# Shaping a minibinder for a ribosomal protein acetyltransferase

The target is the [ribosomal protein bS18]-alanine N-acetyltransferase of Celerinatantimonas, an enzyme that acetylates the N terminus of a ribosomal protein. The binding site spans a helix, several strands and neighboring loops, where acidic and basic side chains mingle with hydrophobic ones.

Target sequence: MPYMVKPLLESRVGEILAIEQSVQCHPWSARLFEQSFSSRSVNLAIEDCHGDIAGYLFSQVIVDEAELLNISIAKNHQRHGLASQLLTHWIKYLNDQSVTRCLLEVRQSNEAAIALYQKFGFTLDGIRKGYYPCPHGREDACLMTFLLEQTE

Starting binder, 93 residues: DDDRERLFRRDIDEFDDFLDNAEDVRRRGGEVSDDFKDKVREFLRNIPNAGEDVRRLALEILRSDRLTDDQLRRFKDAFRDRQRDFRQFLLNQ

Modelled complex:
Amino acid sequence: MPYMVKPLLESRVGEILAIEQSVQCHPWSARLFEQSFSSRSVNLAIEDCHGDIAGYLFSQVIVDEAELLNISIAKNHQRHGLASQLLTHWIKYLNDQSVTRCLLEVRQSNEAAIALYQKFGFTLDGIRKGYYPCPHGREDACLMTFLLEQTE
Amino acid sequence: DDDRERLFRRDIDEFDDFLDNAEDVRRRGGEVSDDFKDKVREFLRNIPNAGEDVRRLALEILRSDRLTDDQLRRFKDAFRDRQRDFRQFLLNQ
């Protein structure tokens, strides 16, 4: 079943709120999504063959650095490599835009996401102590960086 | 509350505008002109919540002949820090 990666339009935010609430332990609020469309934003959707949103990626570019802010795949579309497809298209787009590095923050306990990012070439760059809230206190964030190779 | 959100929004917009100007200065060889110094002073007036590190950086630039890559990087880091504060605020709403 073919999927297609496209720019995520702000008008589609209503559709992703249900996905976010169902797949994230700490979902973004509607207000945060509304405030995540700016001139620096690079936001992507991956759609199924019917044009329904199966997943999305929020990011921004500041000068030569991109930051991955949120990536989510709808529950019924998981385990089909969609996060990898989003990341592949995102990195390719950033290369075309002369971005030199990508940054992200991820919960230390999120072993699956860390493994996925490492496959794409992200490496551990640091730890932000006590960054994320959790039921038993606070959890550290892994800071990960990927250096893009520039071609002329 | 609504007042805090508006303050975050204003600060982020001021950082964004300033970074655009600073990028232009760096692209043109980095000379800190009188016109650019005026923009630095305006930034300082408009961002009461910028923090001491940002204020020191701005004052440093006002005494400089050239805007360095390190100075631009420090503004980028401050902008991302302010954005992280805003996202945290929005998540707690």

The binder meets the site mainly through helix 4, with support from helix 1. All structures and binding effects here are computed, and none is measured. Each mutant is built from and compared with the incumbent, the best design up to that point.

## Helix 4 and the target's strands

The first mutant puts asparagine in place of Arg80, lysine in place of Gln83 and methionine in place of Leu91. Arg80 lies against the target's Ile62 and forms a salt bridge with its Glu65, Gln83 hydrogen bonds to target Gln60, and Leu91 rests on target Trp28 and Leu32. The computed result is much weaker binding. No reliable pose emerges, so the new contacts are unknown and the three mutations cannot be told apart.

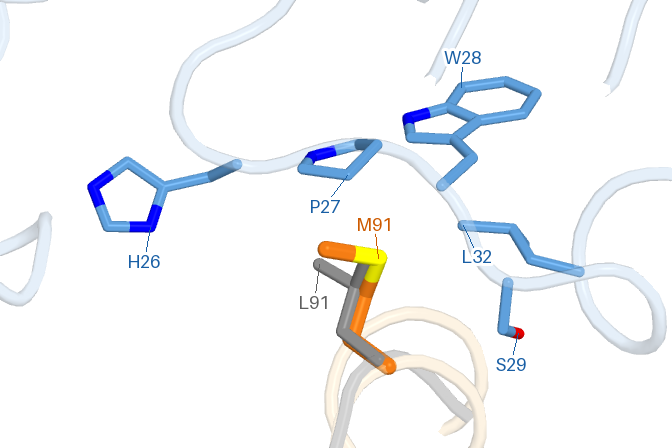
Methionine in place of Leu91 near target Trp28 and Leu32, with the old side chain gray, the new one orange and target residues blue. Here and below, any dashes link polar atoms that lie close in one sampled model; the text counts only contacts that most of the models share.

Swap in threonine for Ser33, a loop residue with no lasting target contact, and arginine for Gln83, the partner of target Gln60, and the binder is predicted to end up weaker. Thr33 stays out of the interface, while Arg83 keeps the hydrogen bond and also leans on Gln60. Binder Arg80 shifts from the target's Ile62 to its Leu103, so the longer side chain may be crowding a neighbor.

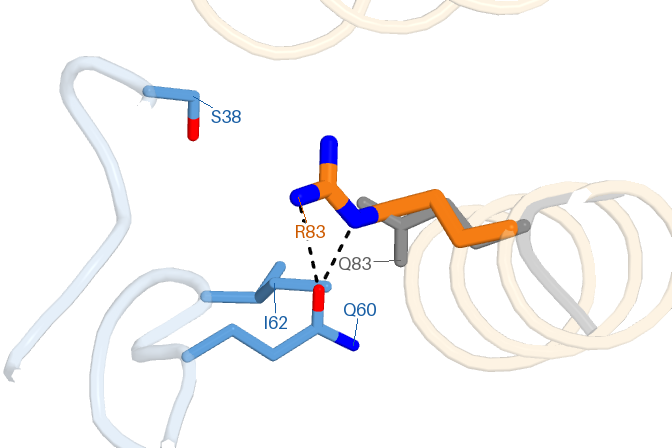
Arginine in place of Gln83, with target Ser38, Gln60 and Ile62.

Next come phenylalanine in place of Glu23, which touches target Val63, and glycine in place of Lys76, which lies across target Ile62 and Val63 and pairs with Asp64 and Glu65. This mutant's affinity is estimated to be higher, and it becomes the incumbent with both mutations.

Phe23 makes no steady contact and Gly76 only grazes the target, but binder Leu72 now meets target Val63, and binder Arg73 forms a salt bridge with target Asp64. Removing the lysine may let this end of the helix settle against the loop, although the effect of Phe23 cannot be separated out.

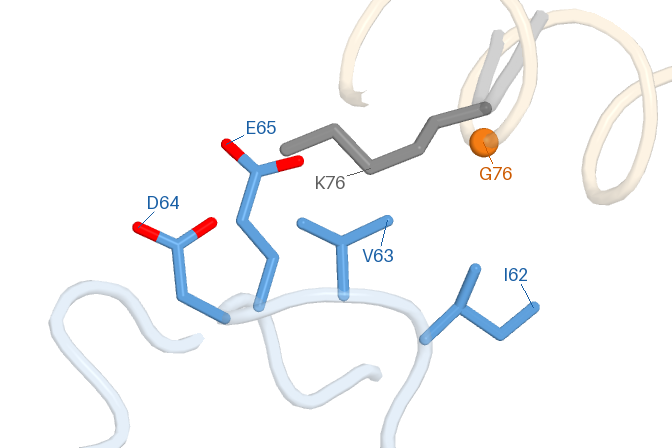
Glycine in place of Lys76, beside target Ile62, Val63, Asp64 and Glu65.

The following mutant has aspartate in place of Glu5, which pairs with target Arg31, and glutamate in place of Arg80, which touches target Ile62 and Glu67 and pairs with Glu65. The calculation gives far weaker binding. Asp5 keeps its salt bridge, whereas Glu80 sets a negative charge beside Glu65. Trading attraction for repulsion on this acidic surface is the likelier cause.

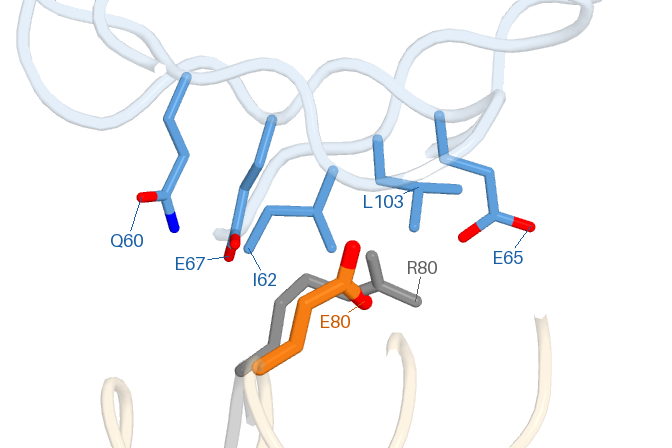
Glutamate in place of Arg80, facing target Ile62, Glu65 and Glu67.

## The end of helix 4 and the Trp28 loop

Binder Phe86 rests on target Gln35, while Arg87 lies along target Leu32 and forms a salt bridge with Glu67. With methionine in place of Phe86 and phenylalanine in place of Arg87, the model yields a much weaker binder. Met86 hardly reaches Gln35. Phe87 meets target Trp28 and Leu32, but binder Leu91 loses both, and the salt bridge is gone. The ring seems to take over a neighbor's contacts while giving up a useful charge.

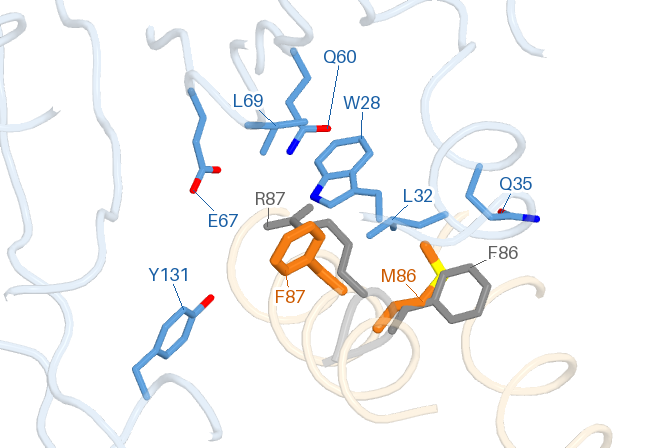
Phenylalanine in place of Arg87 and methionine in place of Phe86, near target Trp28, Leu32, Gln35 and Glu67.

Another mutant combines serine in place of Asp1, glutamate in place of Leu7 and glutamine in place of Leu91. Of the old residues, only Leu91 has steady contacts, with target Trp28 and Leu32. Estimated affinity rises above the incumbent's, and all three mutations are carried forward.

Gln91 stays against Trp28 and hydrogen bonds to the backbone of target Pro27 and Ser29, while binder Leu90 regains an earlier backbone hydrogen bond with Ser29. An amide suits a loop with exposed backbone groups. Because Ser1 and Glu7 remain outside the interface, Gln91 is the plausible source of the gain.

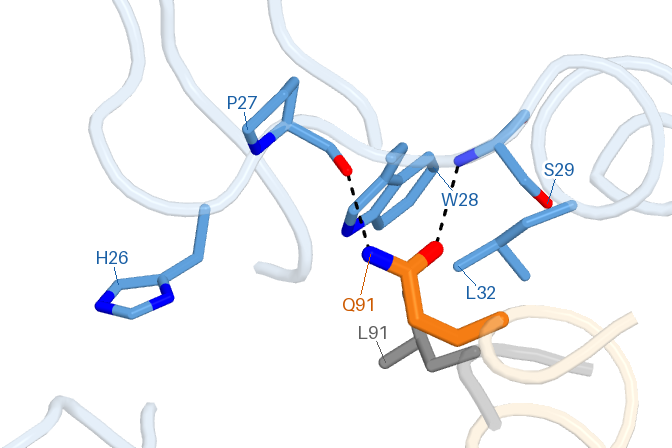
Glutamine in place of Leu91, alongside target Pro27, Trp28 and Ser29.

## The target's Asp64, Gln35 and Arg40

Binder Arg73 pairs with target Asp64, though it also sits near the positive Arg101, and binder Gln88 just brushes target Tyr131. Glutamine in place of Arg73, together with arginine in place of Gln88, gives weaker computed binding. Gln73 hydrogen bonds to target Glu65. Arg88 lies against Tyr131 and bonds to its backbone, but approaches target Arg138. These new bonds apparently fail to make up for the lost salt bridge.

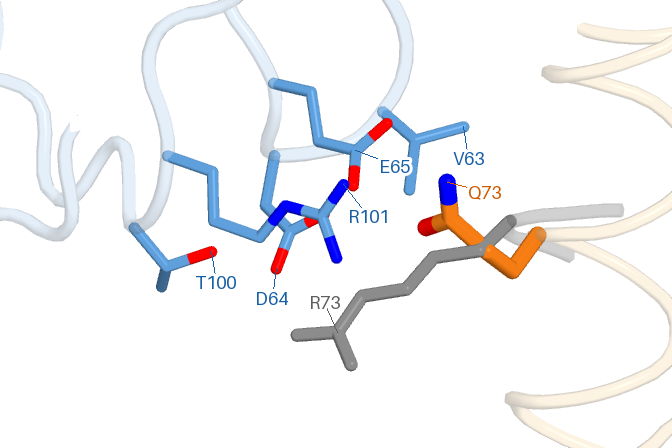
Glutamine in place of Arg73, near target Asp64, Glu65 and Arg101.

Binder Arg9 hydrogen bonds to target Gln35, close to the like charge of Arg31. Put asparagine in place of Arg9 and glutamate in place of Arg73, the partner of target Asp64, and the binder is expected to be weaker. Asn9 scarcely reaches Gln35, and Glu73 loses the salt bridge and sits near target Glu65. Either change could contribute.

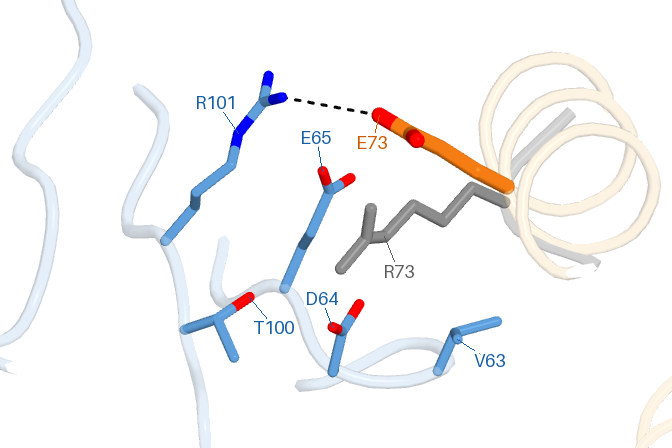
Glutamate in place of Arg73, with target Asp64, Glu65 and Arg101.

The next mutant has tyrosine in place of Asp20, methionine in place of Arg80 and tryptophan in place of Arg87. The old residues form salt bridges with target Arg40, Glu65 and Glu67, respectively. Affinity is estimated to be far below the incumbent's. Tyr20 only skims Arg40, Met80 keeps contact with target Ile62, and Trp87 spreads over target Leu32, Gln60 and Leu69. Hydrophobic contact looks like a poor substitute for these charge pairs.

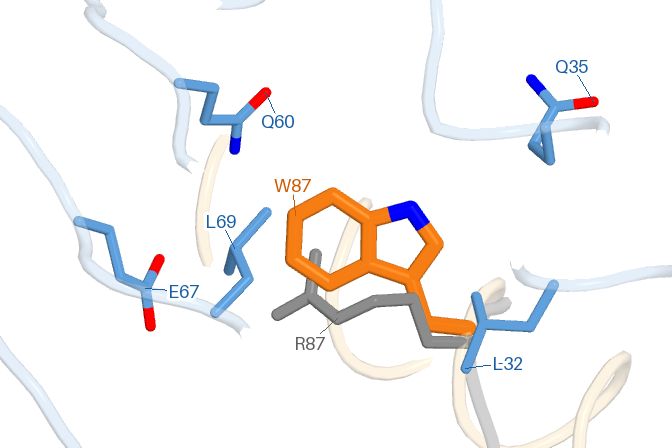
Tryptophan in place of Arg87, among target Leu32, Gln60, Glu67 and Leu69.

Then come lysine in place of Arg9, the partner of target Gln35, and arginine in place of Gln88, at the fringe of target Tyr131. Computed binding is essentially unaltered, and the incumbent stays. Lys9 loses the hydrogen bond, suggesting that it is dispensable, and Arg88 makes only glancing contact this time. That tolerance points toward position 73 as the trouble in the earlier Arg88 mutant.

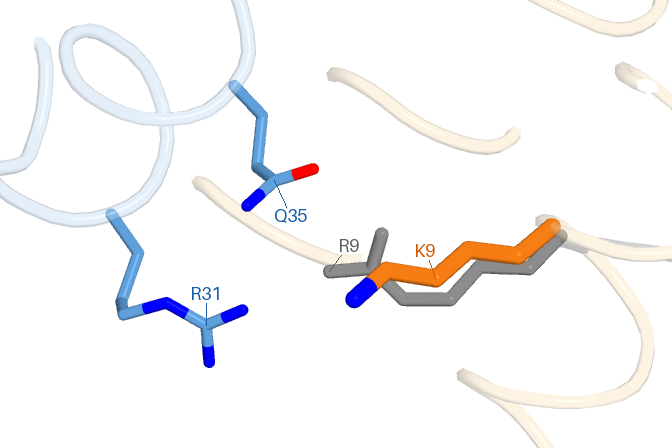
Lysine in place of Arg9, beside target Arg31 and Gln35.

## Along helix 4, from Leu32 to Tyr131 on the target

Binder Leu90 nestles among target Arg31, Leu32 and Gln35, while Arg80 and Arg87 pair with target Glu65 and Glu67. Bring in alanine in place of Arg80, glutamine in place of Arg87 and valine in place of Leu90, and the prediction is a far weaker binder. The model cannot place it with confidence, so its contacts are unknown. Removing both charges while shortening the leucine may leave too little to anchor the helix.

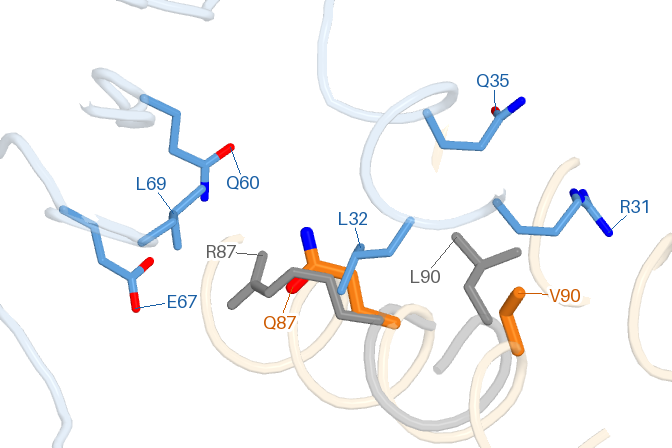
Valine in place of Leu90 and glutamine in place of Arg87, overlaid on the incumbent's pose near target Arg31, Leu32, Gln35 and Glu67.

Binder Asp81 and Gln88 lie just within reach of target Arg128 and Tyr131, respectively. With tryptophan in place of Asp81 and tyrosine in place of Gln88, estimated affinity is close to that of the incumbent, which is retained. Trp81 lies against Arg128 and Tyr131, and Tyr88 meets target Pro133. The contacts do not explain why this added surface brings no gain.

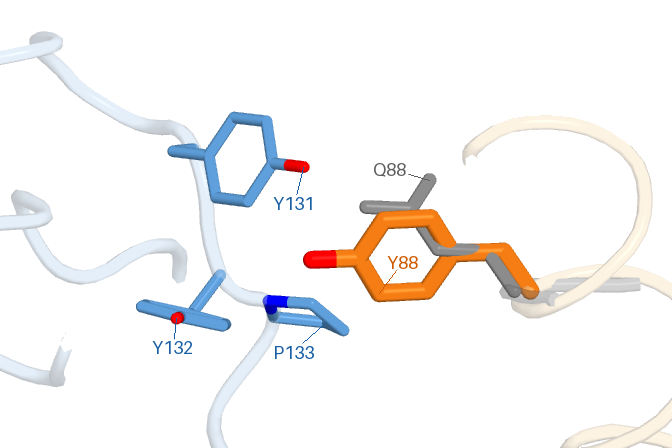
Tyrosine in place of Gln88, by target Tyr131, Tyr132 and Pro133.

A further mutant carries tyrosine in place of Phe23, isoleucine in place of Arg84 and arginine in place of Gln91. Phe23 has no steady partner, Arg84 pairs with target Glu67 and Glu105 while touching Arg128 and Tyr131, and Gln91 bonds to the target's Trp28 loop. Computed binding is much weaker. Tyr23 stays clear, Ile84 keeps only Tyr131, and Arg91 loses the backbone hydrogen bonds. The polar contacts lost at 84 and 91 could both matter.

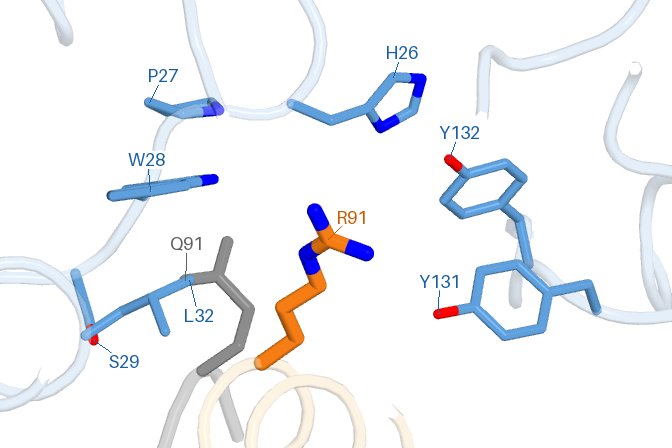
Arginine in place of Gln91, near target Pro27, Trp28, Ser29 and Tyr131.

## The Val63 loop and Arg40

Binder Phe23 sits off the target, Arg73 pairs with target Asp64, and Gly76 grazes target Ile62 and Val63. Introduce tryptophan in place of Phe23, lysine in place of Arg73 and tyrosine in place of Gly76, and the modelled binder comes out weaker. Trp23 and Tyr76 both reach Val63, but binder Leu72 loses it, and Lys73 makes no salt bridge with Asp64. Bulk here may undo the fit that appeared with glycine.

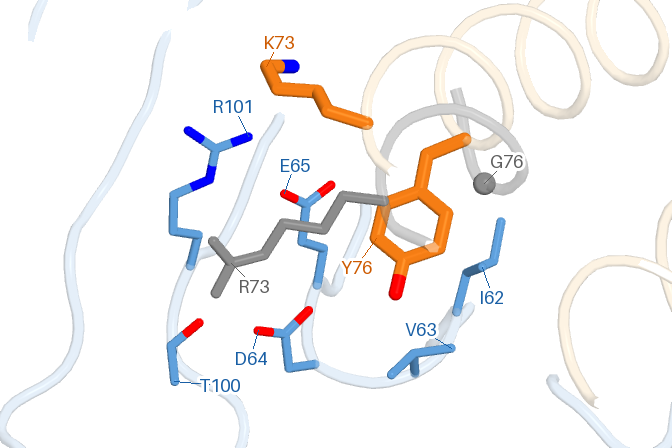
Lysine in place of Arg73 and tyrosine in place of Gly76, with target Ile62, Val63, Asp64 and Arg101.

Binder Asp16 holds target Arg40 through a salt bridge and a backbone hydrogen bond, while Gln88 brushes target Tyr131. With glutamine in place of Asp16 and methionine in place of Gln88, affinity is estimated to be lower. Gln16 only skirts target Ser39 and Arg40, and Met88 has no lasting contact. Since position 88 tolerates other side chains, losing the aspartate is the more probable cause.

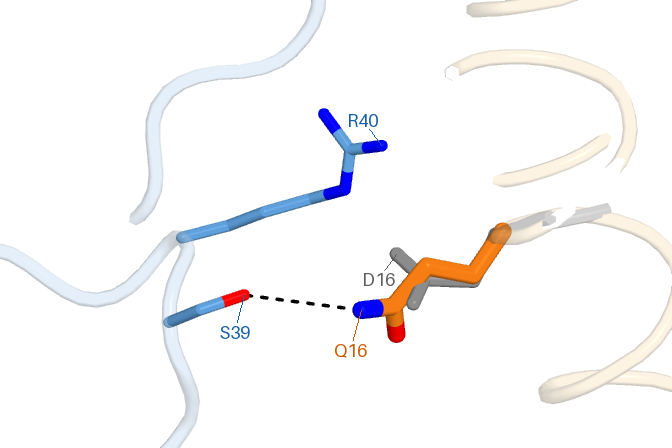
Glutamine in place of Asp16, next to target Ser39 and Arg40.

## What the target wants

The best design overall carries Ser1, Glu7, Phe23, Gly76 and Gln91. It is predicted to bind more tightly than the starting binder, with a confidently modelled interface.

Final sequence: SDDREREFRRDIDEFDDFLDNAFDVRRRGGEVSDDFKDKVREFLRNIPNAGEDVRRLALEILRSDRLTDDQLRRFGDAFRDRQRDFRQFLQNQ

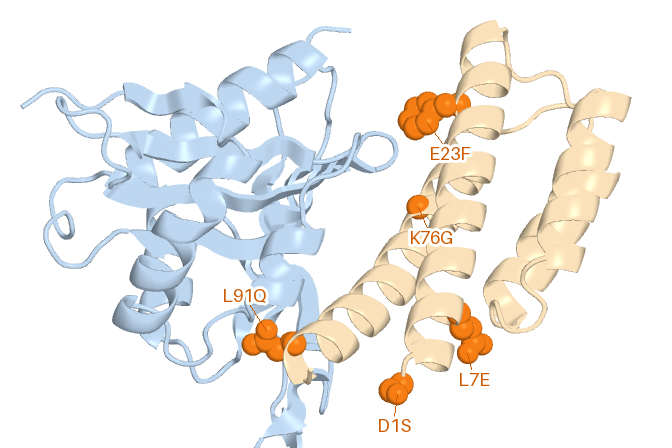
The final complex, with the target pale blue, the binder pale orange and side chains that differ from the start as orange spheres.

The predictions favor arginines at binder positions 73, 80, 84 and 87, facing the target's Asp64, Glu65, Glu67 and Glu105. On helix 1, they favor keeping acidic residues at 16 and 20 for target Arg40, and at 5 for target Arg31. The preferred design also has glutamine at 83 for target Gln60 and at 91 for the backbone around Trp28, with Phe79 on target Ile62 and Leu90 on target Leu32. Glycine at 76 appears to leave useful room beside the target's Val63 loop.

Mutations come in groups throughout, so these individual roles are inferences. Even so, the predictions argue against neutralizing or reversing the paired charges, trading them for hydrophobic bulk, or crowding position 76. Binder positions 9, 81 and 88 look more forgiving, but the substitutions tried there bring no predicted gain.